Student: The target is the fourth winged-helix domain of elongation factor SelB from a Chloroflexota bacterium.
Target sequence: MRVSDGVAFTTDAYREMAERVSAHIRANGSVTLAEVRDILSTSRKYSQALLEHMDAERITRRVGDARVLRRG
Starting antibody Fv, VH and VL, each numbered sequentially along its chain: VH: QVQLQESGPGLVKPSETLSVTCTVSGGSIDLRKQSYGWIRQPPGKGLEWIGSIGEFGATIYNPSLKSRVTISVDTSKNQFSLKLSSVTAADTAVYYCARGRRVYDDSTGFIDGSFLFHWGQGTLVTVSS VL: DIQMTQSPSTLSASVGDSVTITCRASQSINNELAWYQQKPGKAPKLLIYKASSLQSGVPSRFSGSGSGTEFTLTISSLQPDDFATYYCQQDYGLFSTFGQGTKLEIK

Folding the sequences together gives this model.
Amino acid sequence: MRVSDGVAFTTDAYREMAERVSAHIRANGSVTLAEVRDILSTSRKYSQALLEHMDAERITRRVGDARVLRRG
Amino acid sequence: QVQLQESGPGLVKPSETLSVTCTVSGGSIDLRKQSYGWIRQPPGKGLEWIGSIGEFGATIYNPSLKSRVTISVDTSKNQFSLKLSSVTAADTAVYYCARGRRVYDDSTGFIDGSFLFHWGQGTLVTVSS
Amino acid sequence: DIQMTQSPSTLSASVGDSVTITCRASQSINNELAWYQQKPGKAPKLLIYKASSLQSGVPSRFSGSGSGTEFTLTISSLQPDDFATYYCQQDYGLFSTFGQGTKLEIK
Repeated sequence: MRVSDGVAFTTDAYREMAERVSAHIRANGSVTLAEVRDILSTSRKYSQALLEHMDAERITRRVGDARVLRRG
Repeated sequence: QVQLQESGPGLVKPSETLSVTCTVSGGSIDLRKQSYGWIRQPPGKGLEWIGSIGEFGATIYNPSLKSRVTISVDTSKNQFSLKLSSVTAADTAVYYCARGRRVYDDSTGFIDGSFLFHWGQGTLVTVSS
Repeated sequence: DIQMTQSPSTLSASVGDSVTITCRASQSINNELAWYQQKPGKAPKLLIYKASSLQSGVPSRFSGSGSGTEFTLTISSLQPDDFATYYCQQDYGLFSTFGQGTKLEIK
């Protein structure tokens, strides 16, 4: 699954990662880039690519340095 | 010790696909702990990063090459591969595979291990009629 | 995309000299910079990671410094083995990039 220009994940990996991030936001209100890295035990650059794609898919939106779930 | 060895075709014709394989020995490929990358160097020129593959099967490609590049892993053979399609003479280079590992930083958490501490010896691929 | 610019392109020095090679990033890369040494016909060798951390097995006469956009590799008391080409690499951006290289030649 291509998540941005030059970045791809497997479709199953993307779904699992996105659900883990969404679950964290449901429990805590928001997520930062640093928290995503820790949740997924992965790098800053992969975490940023994931979050930008979740924004583009209208799952999340940026609020300052954090993301929240998009309600619309 | 882990060693990386590139194997490639030596010569590729223009418009065809360049294919290079990196065989890992002395350890297993573990994309949860390590990233693997491809770098090339045209004769007499500098290093150019091509792309990497890491955790979750994630691939990241140099945007100047992105539509032509595929990096993949075959864990049964302990290999990862580069394919570069529609080659021209500009793609003539020594192709290196390299390995980085994830480094924990106490101020930022995990940092991707793309700092490349293991390199293969390189294999020259020439694009010519 | 983050561009890395090394200077100088070529540097002449004598055994025993101290030299400094600089690398400038087009935007902040925090400390996510590495330095590599490459000799003719050989693969690059990692010297410094995270701007200032010395890779295992690298002599202590190599040191790195800097953060943000300006970085230096310093080689004190040059040895014959140090005459090579040096590259910086950033891995802060989504796409990693190398500097164009600095050739260190014997005077």
Nothing here was measured in the lab; the structures and all effects on binding are a model's predictions. The first variant carries D to Q at position 112 of VH, in CDR-H3. How does it do?

Tutor: It is computed to be unfavorable, so the starting design stays the best design so far. The model can't place either version on the target with any confidence, so there are no contacts to explain the loss. All we can say is that an acidic side chain has become a neutral one.

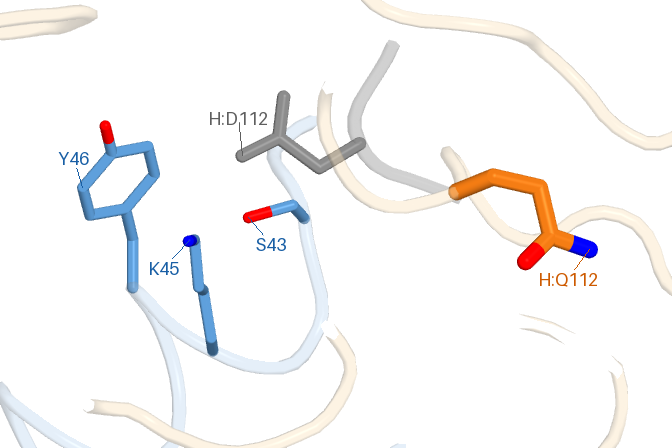
Close-up of VH D to Q at position 112 with target residues S43, K45 and Y46; the old side chain is gray, the new one orange and the target blue. The close-ups each come from a single predicted structure, whose polar contacts are dashed; the text goes by what most predictions agree on, which may be fewer bonds.

Student: Next is a double variant in VH: G to A at position 54, in CDR-H2, and F to R at position 110, in CDR-H3.

Tutor: Computed binding stays level, and the starting design is kept. One substitution adds a methyl group and the other swaps an aromatic ring for a positive charge. With no reliable pose before or after, we can't tell whether both are neutral or whether they offset each other.

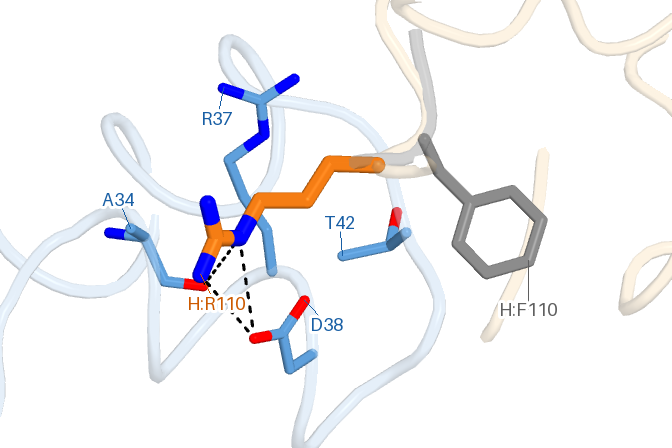
Close-up of VH F to R at position 110, with target residues A34, R37, D38 and T42.

Student: What about A to V at position 58 of VH, also in CDR-H2?

Tutor: That is neither a predicted gain nor a predicted loss, and the best design so far doesn't change. Valine is a slightly larger nonpolar side chain, so the chemistry shifts little. The binding position is still uncertain, and the contacts can't add more.

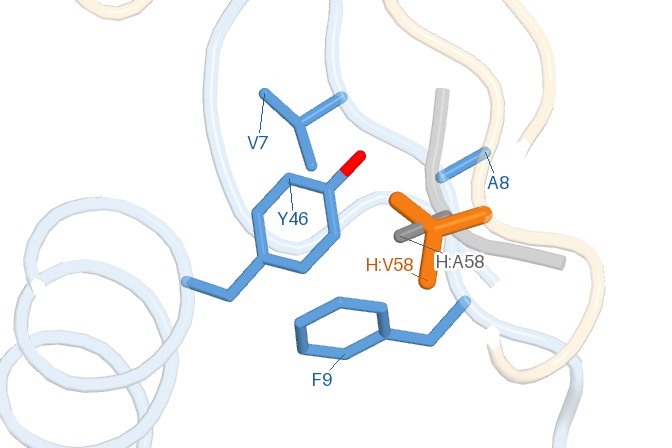
Close-up of VH A to V at position 58, with target residues V7, A8, F9 and Y46.

Student: And S to A at position 52 of VH, which removes a hydroxyl from CDR-H2?

Tutor: It is computed to be neutral, and the starting design carries on. The hydroxyl may not matter to binding, but without a dependable pose that is only a guess.

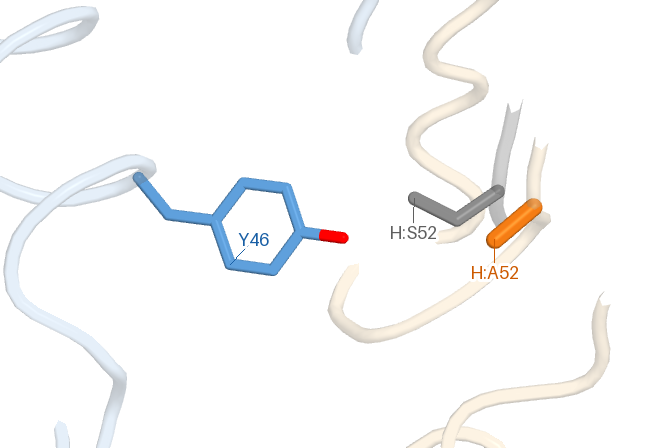
Close-up of VH S to A at position 52, with target residue Y46.

Student: Now the light chain: Y to K at position 92 of VL, in CDR-L3.

Tutor: This variant is expected to be a weaker binder, so it is set aside. An aromatic ring gives way to a flexible, positively charged chain. The model still has no trustworthy placement, so the reason stays open for now.

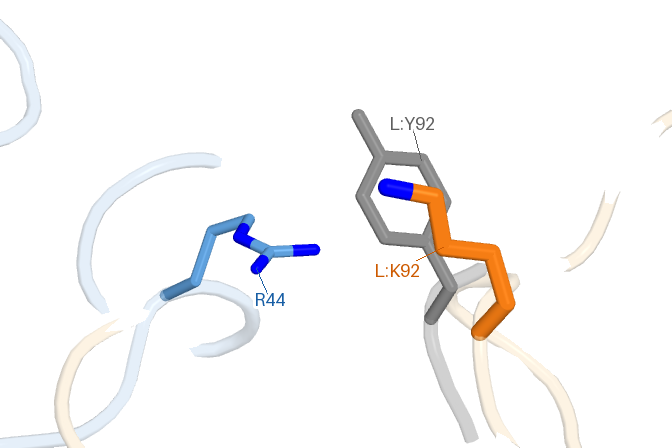
Close-up of VL Y to K at position 92, with target residue R44.

Student: Back in CDR-H2 of VH, a double variant: I to L at position 60 and Y to L at position 61.

Tutor: Computed binding goes up, and this becomes the best design so far. It also comes with a pose the model trusts. VH L60 rests against V7 and Y46 of the target, while VH L61 pairs backbone to backbone with target G6. Leucine at position 60 probably suits this largely nonpolar spot. The contact at 61 doesn't involve the side chain, and since the substitutions came together, neither can claim the gain.

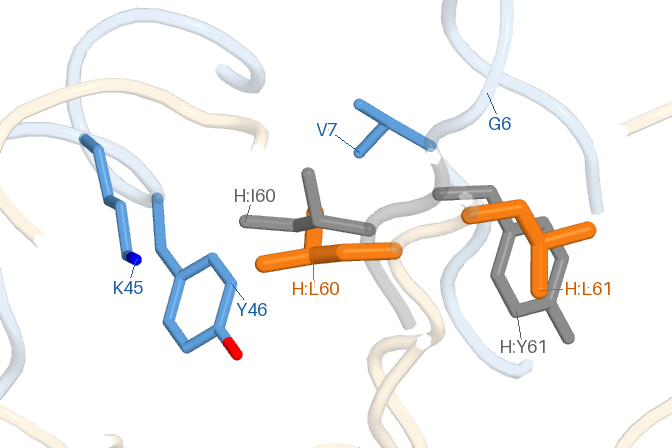
Close-up of VH I to L at position 60 and Y to L at position 61, with target residues G6, V7, K45 and Y46.

Student: With that pose in hand, try R to M at position 102 of VH, in CDR-H3.

Tutor: There is a predicted gain, and the variant becomes the best design so far. Before, the side chain of VH R102 hydrogen-bonded to the backbone of target S41. Now VH M102 lies against the ring of target Y46, and VH L60 shifts its contact from Y46 to K45. A likely reason is that a nonpolar side chain suits an aromatic neighbor better than a charged one does.

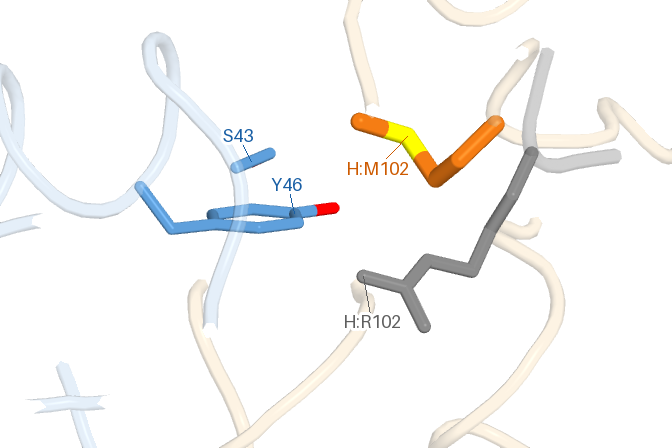
Close-up of VH R to M at position 102, the old binder laid onto the new pose, with target residues S43 and Y46.

Student: Next, two glycines in CDR-H2 of VH: G to S at position 54 and G to A at position 57.

Tutor: The pair is computed to be strongly unfavorable, and the best design so far stands. VH G54 had only a light touch on target Y46, and VH G57 was just grazing M1, A8, F9 and T10. With the substitutions, the confident pose is gone. Perhaps there is little room here for even small side chains, but the pair doesn't show which one does the harm.

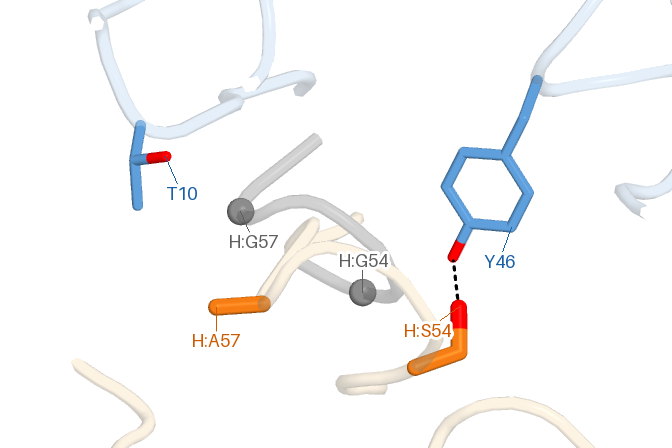
Close-up of VH G to S at position 54 and G to A at position 57, with target residues T10 and Y46.

Student: What if G becomes Y at position 57 of VH, together with L to E at position 94 of VL, in CDR-L3?

Tutor: Computed binding goes down sharply, and the variant is dropped. VL L94 had been packed among K45, Q48, A49 and E52 of the target, and again the reliable pose disappears. Glutamate would bring a negative charge near target E52, a plausible problem, but the bulky tyrosine at VH 57 could be just as much to blame.

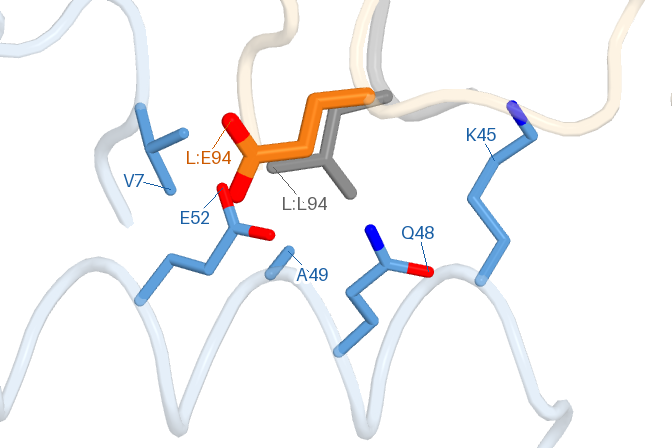
Close-up of VL L to E at position 94, the variant laid onto the earlier design's pose, with target residues V7, K45, Q48, A49 and E52.

Student: Let's return to D to Q at position 112 of VH, this time in the current best design.

Tutor: It is again a predicted loss, and the best design so far keeps its aspartate. Now the contacts can be read: VH D112 forms a salt bridge with target R44, whereas VH Q112 only brushes S43. Neighboring VH I111 picks up a contact with S43. Losing the opposite charge beside an arginine probably costs more than that contact returns.

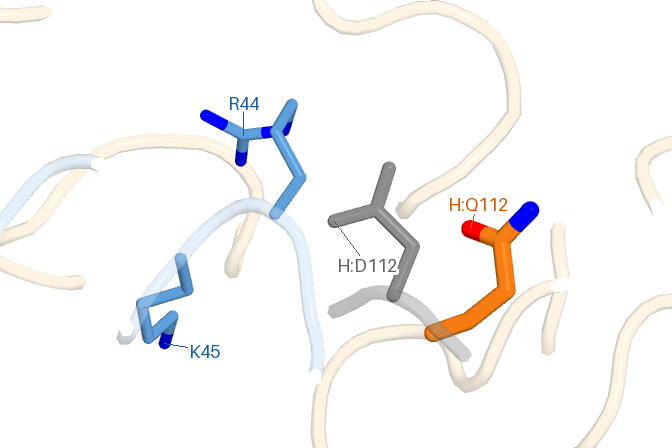
Close-up of VH D to Q at position 112 in the later design, with target residues R44 and K45.

Student: How about T to S at position 59 of VH, a small trim in CDR-H2?

Tutor: The variant is expected to be a weaker binder, and the threonine stays. The backbone pairing of residue 59 with target A8 survives. Around it, VH F56 gains contacts with F9 and Y46, and VH L60 gains one with Y46, but two backbone hydrogen bonds vanish: VH F56 to T10 and VL G93 to K45. Those lost bonds may account for the drop.

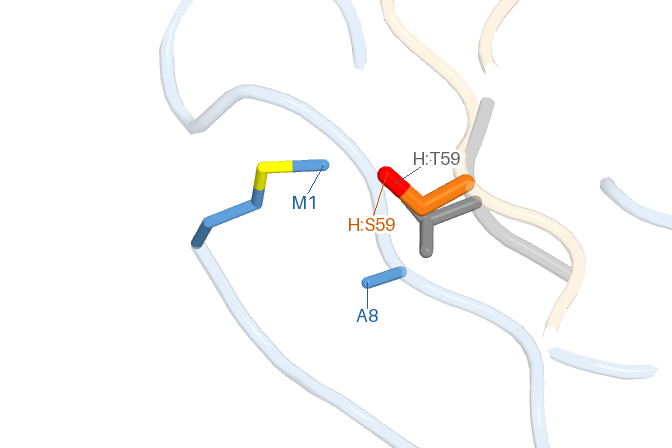
Close-up of VH T to S at position 59, with target residues M1 and A8.

Student: Then F to G at position 56 of VH, which takes away a whole ring from CDR-H2.

Tutor: A large predicted loss, so the phenylalanine is kept. VH F56 packs against target M17 and T42 and pairs with T10 through its backbone. With glycine the model no longer finds a confident pose, presumably because nothing is left to fill that nonpolar contact.

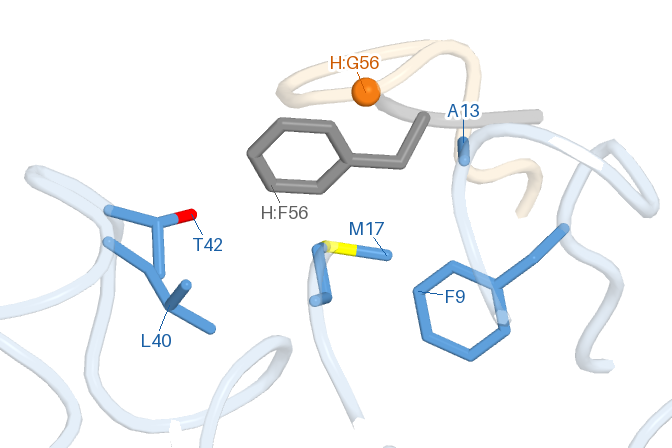
Close-up of VH F to G at position 56, with target residues F9, A13, M17, L40 and T42.

Student: Would a long side chain do there? Take F to R at position 56 of VH.

Tutor: It is computed to be unfavorable too, though less severely than glycine, and the best design so far remains. VH R56 finds plenty to touch: A13, M17 and L40, a salt bridge with E16 and a side-chain hydrogen bond to the backbone of L40. VH E55 and L60 also gain contacts, with T42 and Y46. But the backbone pairing with T10 is lost, and the new positive charge sits close to target R20, which may offset the gains.

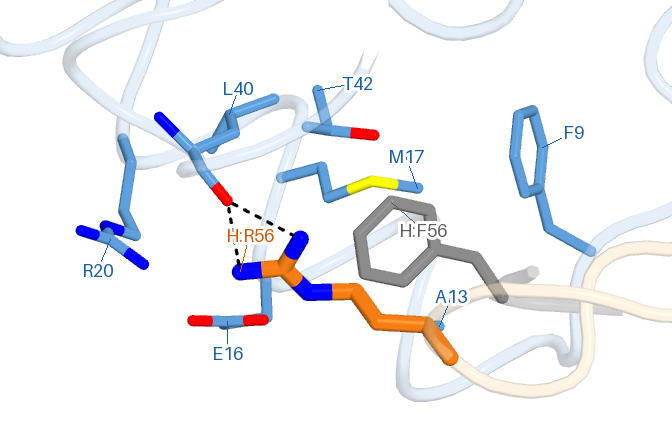
Close-up of VH F to R at position 56, with target residues F9, A13, E16, M17, R20, L40 and T42.

Student: And a greasy but smaller choice: F to L at position 56 of VH, with L to M at position 60.

Tutor: Computed binding goes down, and neither substitution is carried forward. VH L56 still packs on M17 but loses T42 and the backbone pairing with T10. VH M60 keeps V7 and K45 and adds Y46, while VH E55 gains T42. Leucine may simply be too small to replace the ring, though the pairing leaves some doubt.

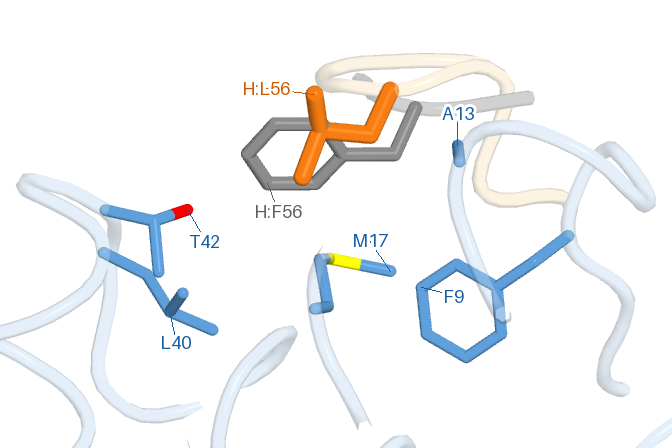
Close-up of VH F to L at position 56, with target residues F9, A13, M17, L40 and T42.

Student: Next, G to W at position 57 and L to K at position 60, both in CDR-H2 of VH.

Tutor: This is expected to be a much weaker binder, and the best design so far is unchanged. VH G57 only grazes the target, VH L60 packs on V7 and K45, and the variant has no dependable pose. Lysine would put a positive charge beside target K45, a likely drawback, but tryptophan's bulk could be responsible as well.

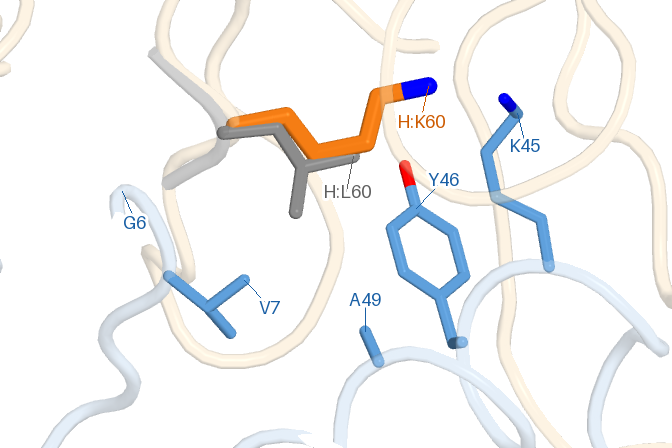
Close-up of VH L to K at position 60, the variant laid onto the earlier design's pose, with target residues G6, V7, K45, Y46 and A49.

Student: What happens when D to Q at position 112 of VH is joined by I to T at position 111?

Tutor: The pair is computed to be favorable and becomes the best design so far. VH I111 had only grazed S43 and R44; VH T111 packs on S43 and pairs backbone to backbone with R44. VH Q112 has just a light contact with R44, and VH F56 now reaches Y46. Since glutamine alone lowered computed binding in this same background, threonine appears to make the difference, perhaps because it is a better polar match for S43. Threonine beside the original aspartate is untested.

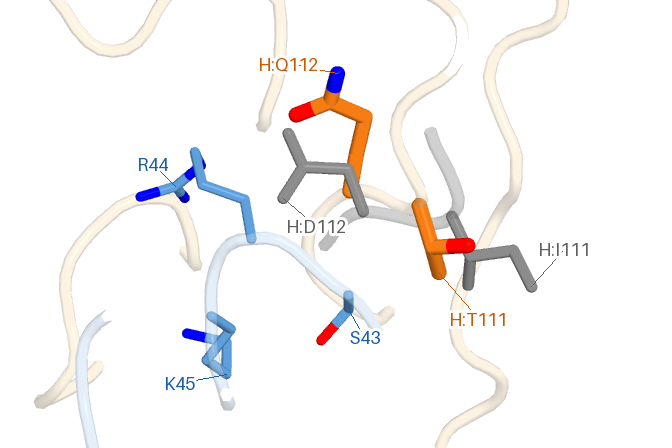
Close-up of VH I to T at position 111 and D to Q at position 112, with target residues S43, R44 and K45.

Student: Now G to K at position 54 of VH with L to F at position 94 of VL.

Tutor: Computed binding drops a long way, and both original residues stay. VH G54 lightly touches Y46, and VL L94 packs on K45, Q48, A49 and E52; the variant loses its confident pose. Both new side chains are larger, so crowding is possible, but the two effects can't be separated.

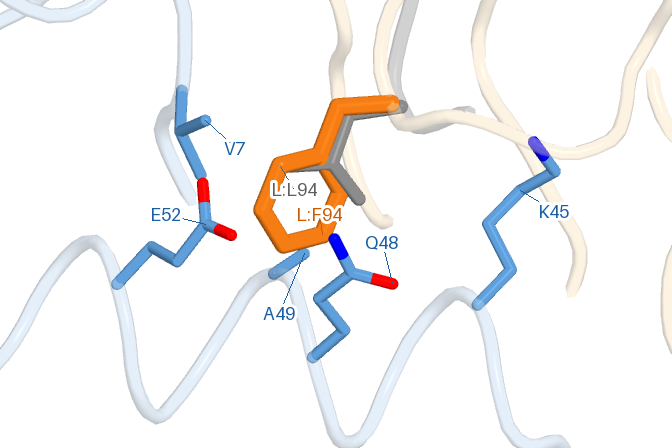
Close-up of VL L to F at position 94, the variant laid onto the earlier design's pose, with target residues V7, K45, Q48, A49 and E52.

Student: Finally, Y to W at position 92 of VL.

Tutor: It is a large predicted gain, and the variant becomes the best design so far. VL Y92 packed on target R44 and made a backbone hydrogen bond to it; VL W92 keeps the packing without that bond. Meanwhile VH Q112 now packs on R44 and K45 and hydrogen-bonds through its side chain to the backbone of K45. A broad aromatic surface probably suits the arginine, which also fits the earlier predicted loss with lysine here.

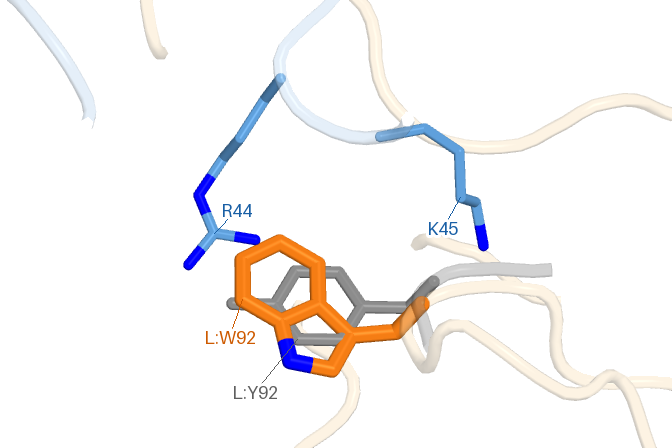
Close-up of VL Y to W at position 92, with target residues R44 and K45.

Student: So which design ends up on top?

Tutor: That last variant is the overall best, and it is expected to be a far stronger binder than the start, with a confident pose. It carries L60, L61, M102, T111 and Q112 in VH and W92 in VL.
Final design, VH and VL: VH: QVQLQESGPGLVKPSETLSVTCTVSGGSIDLRKQSYGWIRQPPGKGLEWIGSIGEFGATLLNPSLKSRVTISVDTSKNQFSLKLSSVTAADTAVYYCARGRMVYDDSTGFTQGSFLFHWGQGTLVTVSS VL: DIQMTQSPSTLSASVGDSVTITCRASQSINNELAWYQQKPGKAPKLLIYKASSLQSGVPSRFSGSGSGTEFTLTISSLQPDDFATYYCQQDWGLFSTFGQGTKLEIK

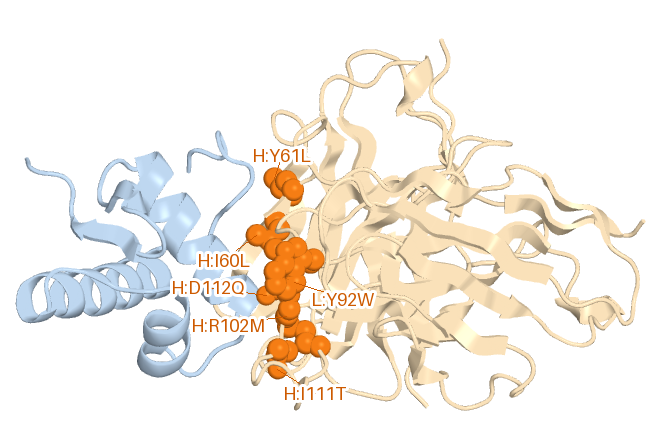
The whole final complex, target pale blue and binder pale orange, with the side chains that differ from the start as orange spheres.

Student: What does this target want from a binder?

Tutor: The predictions favor a CDR-H2 that runs along the loop from G6 to T10, with VH 56, 59 and 61 pairing through their backbones. Position 56 wants a large aromatic side chain against M17, T42 and Y46: glycine, arginine and, less certainly, leucine all fare worse. Position 60 favors a nonpolar side chain near V7 and K45. It seems wise to leave the glycines at VH 54 and 57 alone, since every change made to them once a pose existed came with a steep predicted loss, though always alongside another substitution.

In CDR-H3, methionine at 102 suits Y46, and threonine at 111 with glutamine at 112 suits the polar stretch of S43, R44 and K45. Glutamine looks helpful only with that threonine.

In CDR-L3, position 92 wants a broad aromatic residue on R44, and lysine is best avoided. VL D91 forms a salt bridge with K45, so an acid fits there, though no other residue was tried. VL L94 packs on Q48, A49 and E52; glutamate and phenylalanine both came with large predicted losses, but never alone, so keeping leucine is the cautious choice.